Client: The target is the HPt domain-containing protein from Sphingomonas: MDESLKDVRRQLGSRLADLRARAERLSPLDVHQRMDAIRDMAAHHGMAAMEGLANFSAQHALLPGHRVATLACLEHAQEALESHSPADTQAILAALAVRLH

The starting minibinder is: SKKEKIEEDIKFLIELFEYLLKLLKKNKKITKSDIRFLQQILKNKEKYLKIVKKLLKIAENEEEYEYYLKIINDLFIFFALVYKIVKKYEAKNQ

Co-folded model of the target and the binder:
């Protein structure tokens, strides 16, 4: 029902901020479910960088090292949220891949 | 150490699969979000099996080795059950 990309960015920013505040207390399942919901919203609104970041985070929430992976993804969240280019998706994911191994 | 890393990874998997068991035992209808989670578990299946198989390398005796083999077998059975659930849901949503 959001008709403005600015409203979607604000809503997703709020969800990401809440996740960031609770990250240490959330289970791997909780992180996965929250990031998958963010991925879905981003995909629906054509937000490629945010979709890619959220998908990556949702996957890594269910693998060993999930706490580090979640925090690293959250460090890139604002960059992904403000992105206007699909090219940013690859840059962000490449940076995460290097950091996480 | 390698042993400590293996044990940490196993502790994570135990906790993760406890959540899986709770989801599978609930009386409520499996949601789309639940299916997406199960699909991701299946996508990660080989990574989980690789981690658990490392336990065989650190078994200190035959009893431990046999115990770890039982865990690996239970995981194959468990993933087969998860697969059936996902496929049943997918068939219903045609």
């Amino acid at each position: 029902m959001d008709e403005s990309l600015k409203d979607v960015r604000r809503q997703l920013g709020s969800r990401l901020a809440d996740l960031r505040a609770r990250a240490e207390r959330l289970s791997p399942l909780d992180v996965h479910q929250r990031m998958d919901a963010i991925r879905d919203m981003a995909a629906h609104h054509g937000m490629a960088a945010m979709e890619g970041l959220a998908n990556f985070s949702a996957q890594h929430a269910l693998l060993p090292g999930h706490r580090v992976a979640t925090l690293a993804c959250l460090e890139h969240a604002q960059e992904a949220l403000e992105s206007h280019s699909p090219a940013d998706t690859q840059a962000i994911l490449a940076a995460l891949a290097v950091r996480l191994h | 150490s390698k042993k400590e890393k293996i044990e940490e990874d196993i502790k994570f998997l135990i906790e993760l699969f406890e959540y899986l068991l709770k989801l599978l035992k609930k009386n409520k209808k499996i949601t789309k979000s639940d299916i997406r989670f199960l699909q991701q578990i299946l996508k990660n299946k080989e990574k989980y099996l690789k981690i658990v198989k490392k336990l065989l390398k650190i078994a200190e005796n035959e009893e431990e080795y046999e115990y770890y083999l039982k865990i690996i077998n239970d995981l194959f059975i468990f993933f087969a059950l998860v697969y059936k659930i996902v496929k049943k849901y997918e068939a219903k949503n045609q």

Consultant: All structures and outcomes here are computed rather than measured, with each mutation's effect inferred from how a prediction model rates the interface.

Client: What does Y19->D + Q40->F do as a first step?

Consultant: It comes out ahead in the prediction and becomes the template. In the binder's first helix, Y19 rests against target S27. The smaller D19 hydrogen-bonds to S27 and the backbone of target L29, and touches L29 as well. That plausibly suits a carboxylate, since backbone amides near the start of a helix often lack partners. In the second helix, F40 keeps the glutamine's contacts with target Q59 and L62, trading H32 for L63. Binder E15 also gains contact with target P28 and a salt bridge to R67, while binder D9, R36 and K47 lose some contact. Neither mutation can take the credit alone.

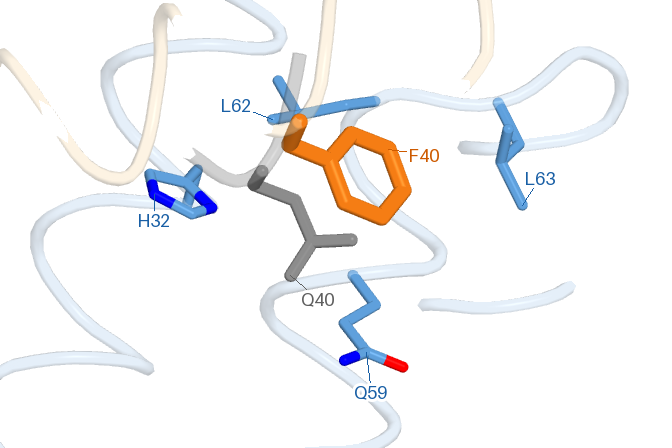
Q40->F beside target H32, Q59, L62 and L63, with the old side chain gray, the new one orange and target residues blue. Here and below, any dashes link polar atoms that lie close in one sampled model; some don't hold up in repeat predictions, and the text doesn't count them.

Client: How about E15->L + L23->Q, both in the first helix?

Consultant: Predicted affinity is far lower. L15 still lies against target P28, but has no charge to pair with R67. Q23 hydrogen-bonds to target Q33, where the leucine only grazed L29. Binder D19 loses its bond to the L29 backbone, and binder F37 loses target L62. The new hydrogen bond seems poor compensation.

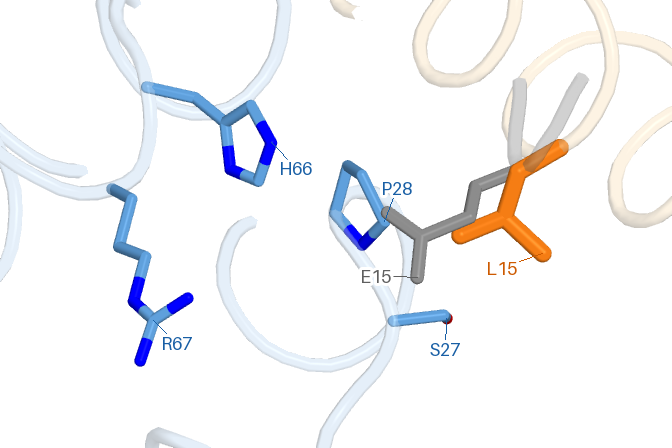
E15->L with target S27, P28, H66 and R67.

Client: What happens with L16->F + D34->S?

Consultant: It scores far below the template, and the model cannot place the binder reliably. Binder L16 only brushes target P28 and L62, and binder D34 only brushes Q33, so those contacts hardly explain the drop. A bulky ring might crowd the interface or the binder's own helices, but that is conjecture.

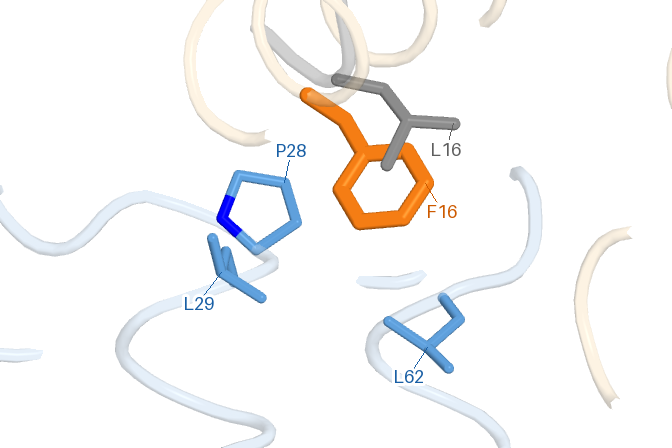
L16->F near target P28, L29 and L62.

Client: And F12->Q + K47->I?

Consultant: This is expected to be a far weaker binder, with no dependable docking. In the template, F12 of the first helix nestles among target P28, L62, L63, P64 and H66, a largely nonpolar patch that suits an aromatic ring. Binder K47 merely skims L63. Losing the ring is the more obvious suspect, though this pair cannot prove it.

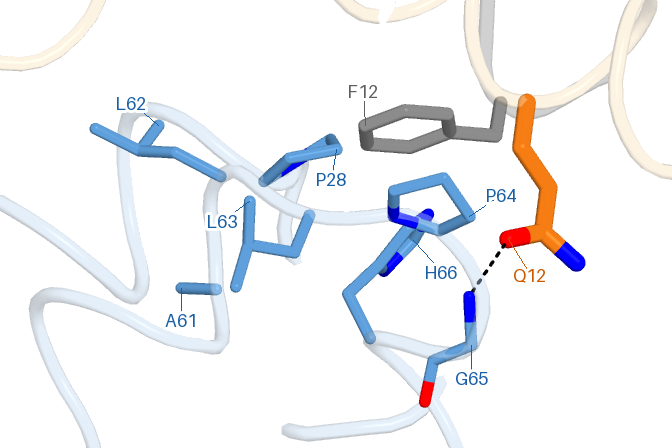
F12->Q amid target P28, L62, L63, P64 and H66.

Client: Where does D9->H + L23->F land?

Consultant: Behind the template in the prediction. Binder position 9 grazes target P64 with either side chain, while F23 gives up the leucine's light touch on target L29. Binder S33 gains a hydrogen bond to target D36 and binder I41 meets L62, but D19 again loses the L29 backbone. That bond has now gone with both changes at 23, hinting that this neighbor helps seat D19.

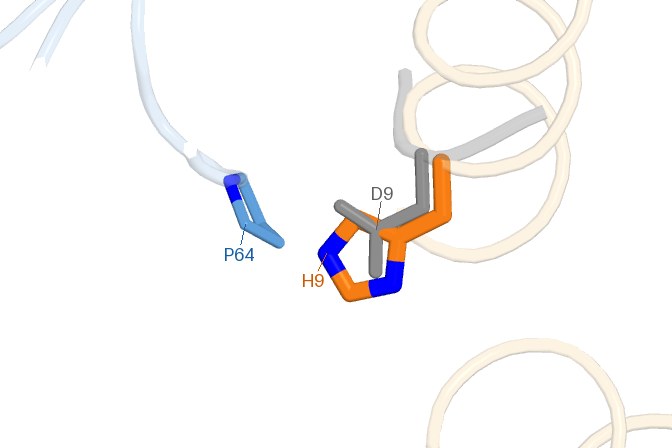
D9->H next to target P64.

Client: What comes of F12->I + D19->N?

Consultant: Predicted affinity decreases sharply, and no trustworthy complex emerges. Isoleucine is hydrophobic but lacks the ring's broad face for the patch around target L62 and P64. Asparagine keeps the aspartate's size but drops its charge, which could weaken the bonds to target S27 and L29. Either change might be responsible.

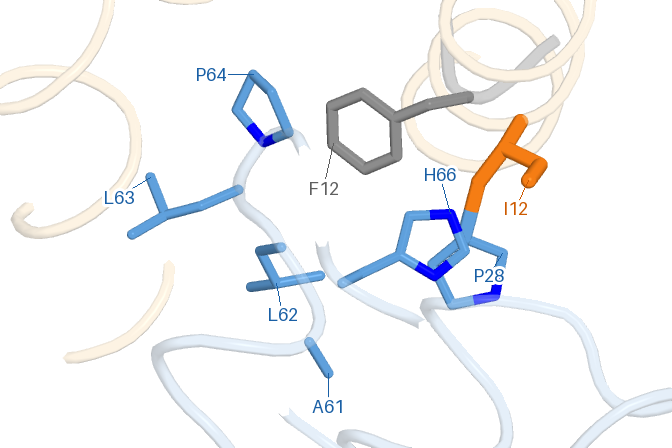
F12->I with target P28, L62, L63, P64 and H66.

Client: What about F12->D + E64->D?

Consultant: It comes out far behind in the prediction, with the binder's placement again uncertain. D12 puts a small charged group where the ring covered target L62 through P64. Binder E64, in the third helix, has no lasting target contact, but aspartate favors helices less than glutamate and could affect the fold. The two effects cannot be separated.

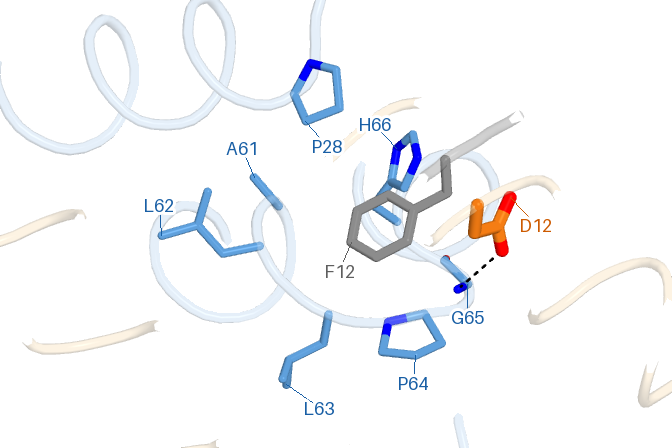
F12->D among target P28, L62, L63, P64 and H66.

Client: How does R36->S + K47->F fare in the second helix?

Consultant: Predicted affinity is lower. Binder R36 forms a salt bridge with target D36, despite sitting near the like-charged R39. Serine exchanges that for a hydrogen bond to target H32. F47 settles against target L63 and P64, but binder N44 and I51 lose their respective contacts with those residues, so the ring may simply displace its neighbors. Binder F37 also loses target H32. Gains by binder E15, L23 and S33 do not appear to cover the cost.

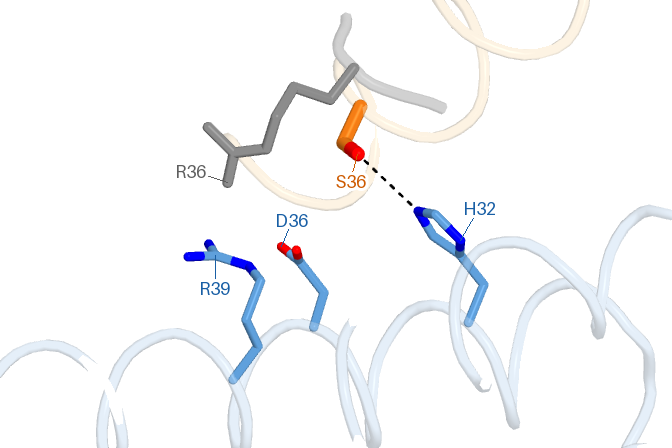
R36->S facing target H32, D36 and R39.

Client: And N44->I + Y48->V?

Consultant: The pair scores far below the template, without a credible binding arrangement. Binder N44 lies against target L63, and binder Y48 hydrogen-bonds to the backbone of L62. Valine has neither the reach nor the hydroxyl for that bond. Both replacements are also branched close to the backbone, which may strain the second helix.

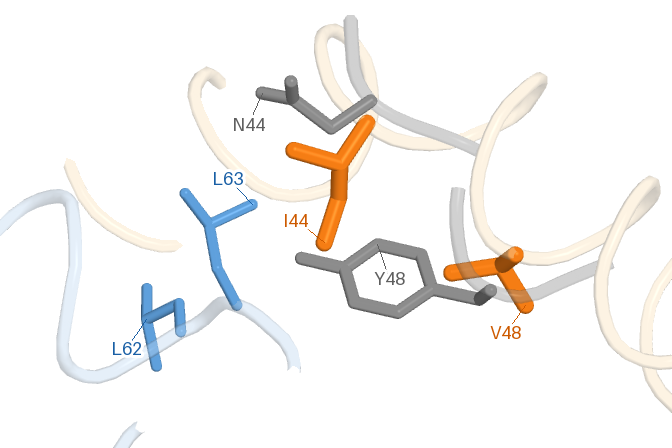
N44->I + Y48->V alongside target L62 and L63.

Client: What does F40->Q + L75->M give?

Consultant: Predicted affinity increases, and this becomes the template. Binder position 40 returns to glutamine, retaining target L62 but letting go of Q59 and L63. Position 75, in the third helix, has no persistent target contact before or after. The gains appear in the first helix, where D9 meets target P64, E15 hydrogen-bonds to H66, and L23 rests on L29. The binder may sit differently, though either mutation could cause that. Evidently a design can score above the start without F40.

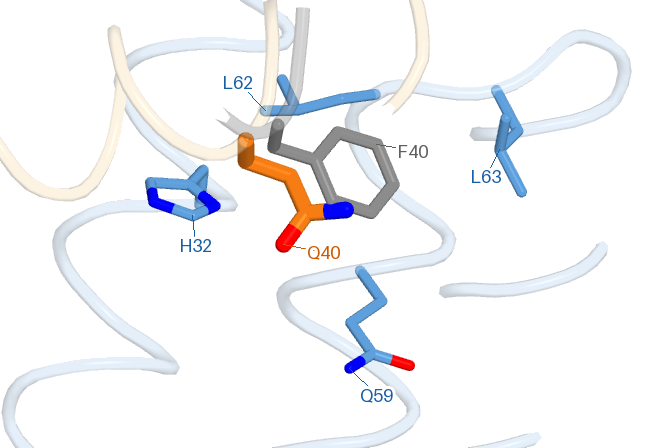
F40->Q with target H32, Q59, L62 and L63.

Client: How does F12->Q + N44->D do on that template?

Consultant: It is expected to be a much weaker binder, and the model finds no convincing fit. Binder F12 now covers target L62, L63, P64 and H66, while binder N44 only skirts L62 and L63. Glutamine at 12 has now accompanied a large drop with different partners, which strengthens the suspicion against it, although a new charge beside those leucines could also hurt.

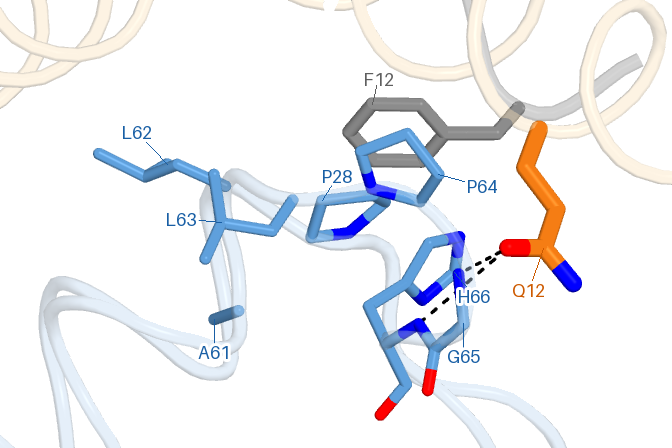
F12->Q beside target L62, L63, P64 and H66.

Client: What about I6->L + D9->Q?

Consultant: Predicted affinity is about the same, so the template stays. Binder position 6 makes no regular target contact either way, and Q9 leans on target P64 as the aspartate does. That contact apparently needs no negative charge.

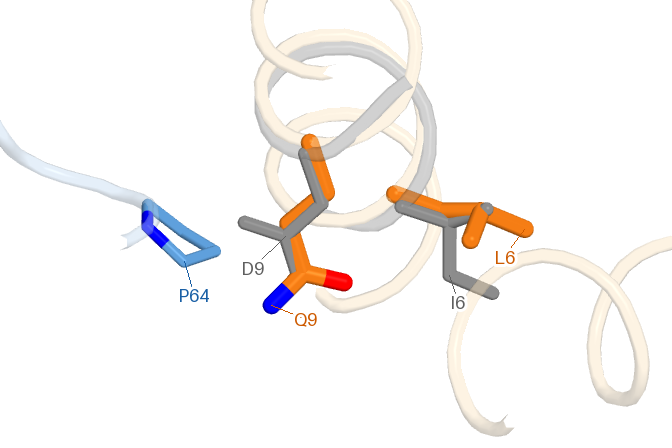
I6->L + D9->Q near target P64.

Client: And F12->D + I41->V?

Consultant: It scores about level with the template and is not carried forward. D12 gives up target L62 and L63, but keeps P64 and H66 and hydrogen-bonds to the backbone of G65. Binder L13 and L16 gain contact with P64 and L62 respectively, perhaps filling in for the ring. V41 grazes L62 just as the isoleucine does. So F12 is replaceable in at least one setting. The earlier D12 design had a different partner mutation and template, and the contacts do not settle which difference matters.

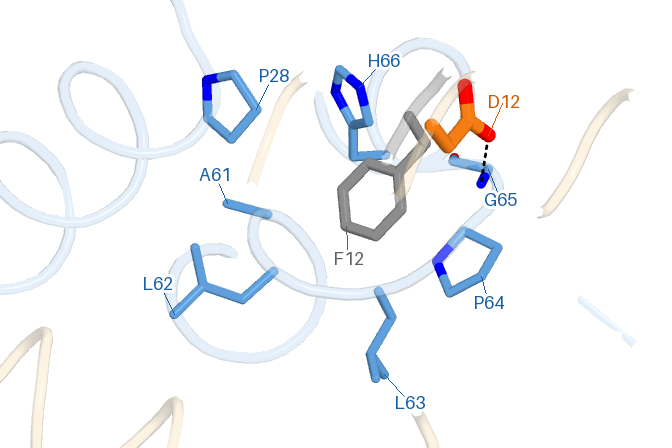
F12->D with target L62, L63, P64, G65 and H66.

Client: What is the effect of E15->Q + D19->E?

Consultant: Predicted affinity decreases. Q15 stays against target P28, but loses both the hydrogen bond to H66 and the salt bridge to R67. E19 still bonds to target S27 and touches L29, yet misses the L29 backbone, and binder L23 loses L29 too. These conservative swaps suggest that charge matters at 15 and length at 19, though their shares are unknown.

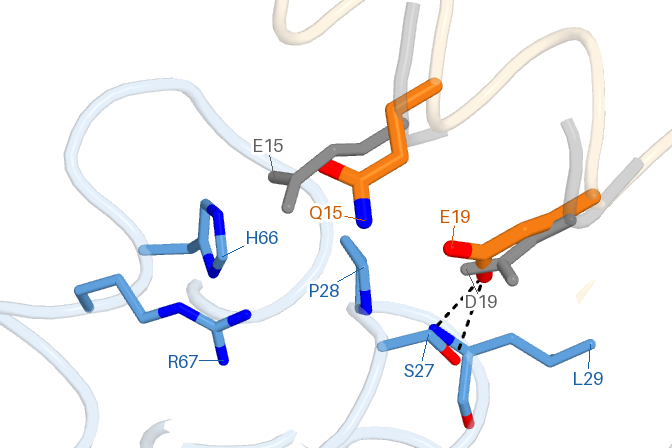
E15->Q + D19->E with target S27, P28, L29, H66 and R67.

Client: How about L23->V + R36->E?

Consultant: This comes out behind in the prediction. The shorter V23 scarcely reaches target L29. Binder E36 replaces the salt bridge to target D36 with a like charge close by, presumably a repulsion. Binder D9 also slips off target P64. Both designs that remove the arginine score lower, though each carries another mutation.

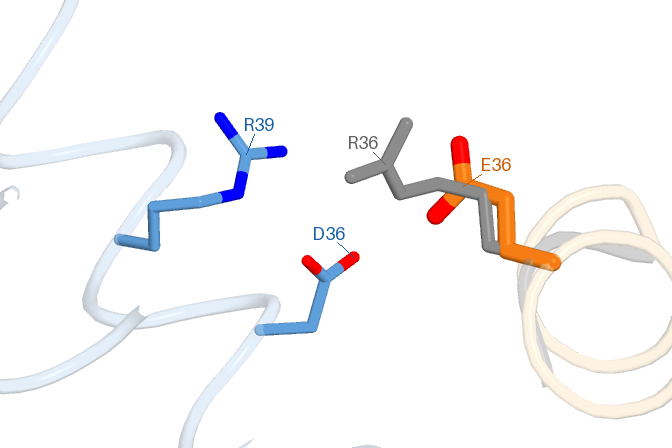
R36->E opposite target D36 and R39.

Client: What happens with D19->L + A59->N?

Consultant: Predicted affinity is much lower. L19 sits against target S27 and P28, but its side chain cannot hydrogen-bond to S27 or the L29 backbone. Binder E15 loses its links to target H66 and R67, and binder L23 loses L29. Binder position 59 is in a loop with no sustained target contact, so the likelier explanation is that D19 helps hold this stretch of helix in place.

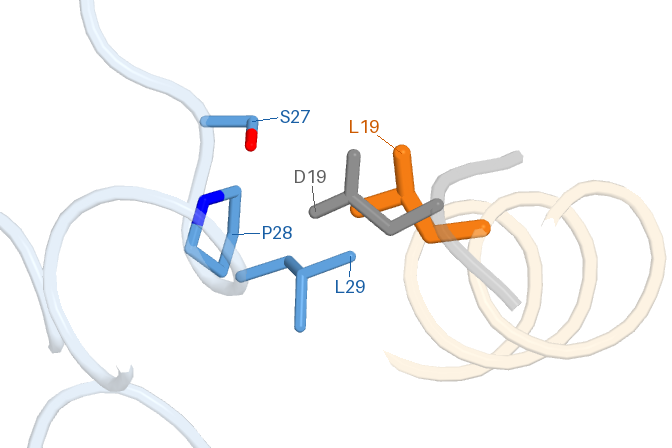
D19->L beside target S27, P28 and L29.

Client: And D19->G + N44->D?

Consultant: It falls far behind in the prediction. G19 has no side chain for the aspartate's hydrogen bonds, retains only a faint touch on target L29, and may loosen the helix. Binder D9, E15 and L23 lose contacts with target P64, H66 and L29 respectively. Binder D44 does lie more firmly against target L63, but the losses along the first helix probably dominate.

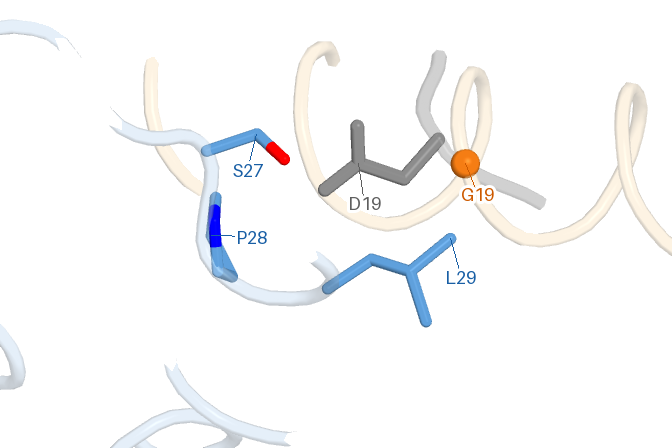
D19->G near target S27, P28 and L29.

Client: What does L23->I + I41->T do?

Consultant: Predicted affinity is essentially unchanged, and the template stands. I23 preserves the contact with target L29, suggesting that an aliphatic side chain of leucine's size is enough. T41 only brushes target L62, like the isoleucine before it. Binder D9 loses P64 at no evident cost.

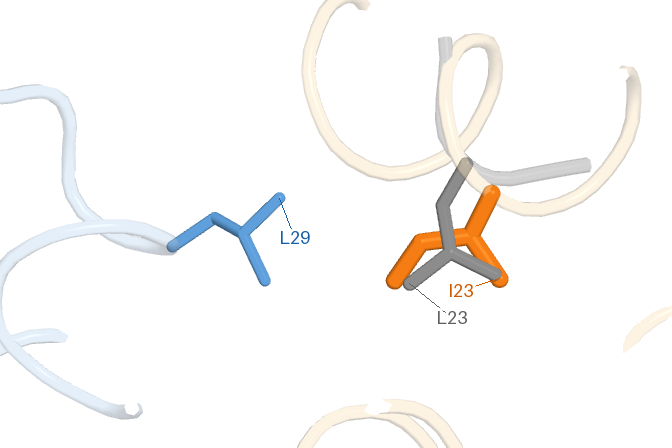
L23->I against target L29.

Client: Which design is best overall?

Consultant: The template from F40->Q + L75->M, which differs from the start by Y19->D + L75->M. It is expected to be a far stronger binder than the start, and its modelled interface is confident. Its sequence is: SKKEKIEEDIKFLIELFEDLLKLLKKNKKITKSDIRFLQQILKNKEKYLKIVKKLLKIAENEEEYEYYLKIINDMFIFFALVYKIVKKYEAKNQ

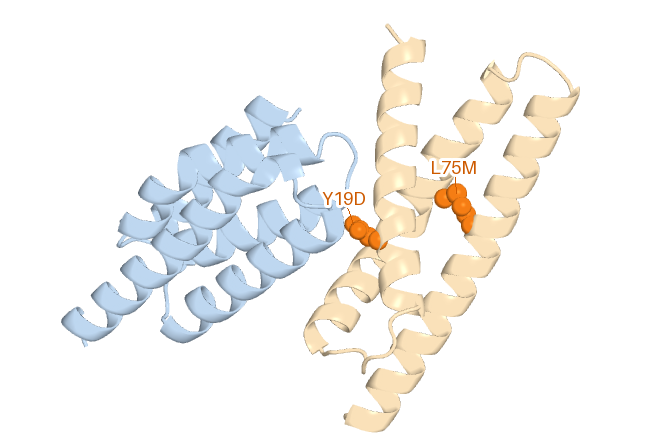
The final complex, with the target pale blue, the binder pale orange and the side chains that differ from the start as orange spheres.

Client: So what does this target want from a binder?

Consultant: The predictions favor a short, negatively charged D19 bonding to target S27 and the L29 backbone, with E15 reaching target H66 and R67. Beside them, binder position 23 does best with leucine or isoleucine against target L29. F12 is the safest cover for the target's L62 to H66 stretch, although aspartate holds level in one setting.

On the second helix, they favor R36 opposite target D36 and Y48 bonding to the L62 backbone. The best design also has F37 against target L29, H32 and L62, Q40 on L62, I51 on P64 and D34 bonding to Q33. Binder positions 6, 9 and 41 look more tolerant.

They disfavor removing the charge at 15, lengthening or neutralizing D19, glutamine or isoleucine at 12, an acid facing target D36, and hydrophobic replacements that sacrifice hydrogen bonds. Since the mutations come in pairs, each of these preferences is an inference.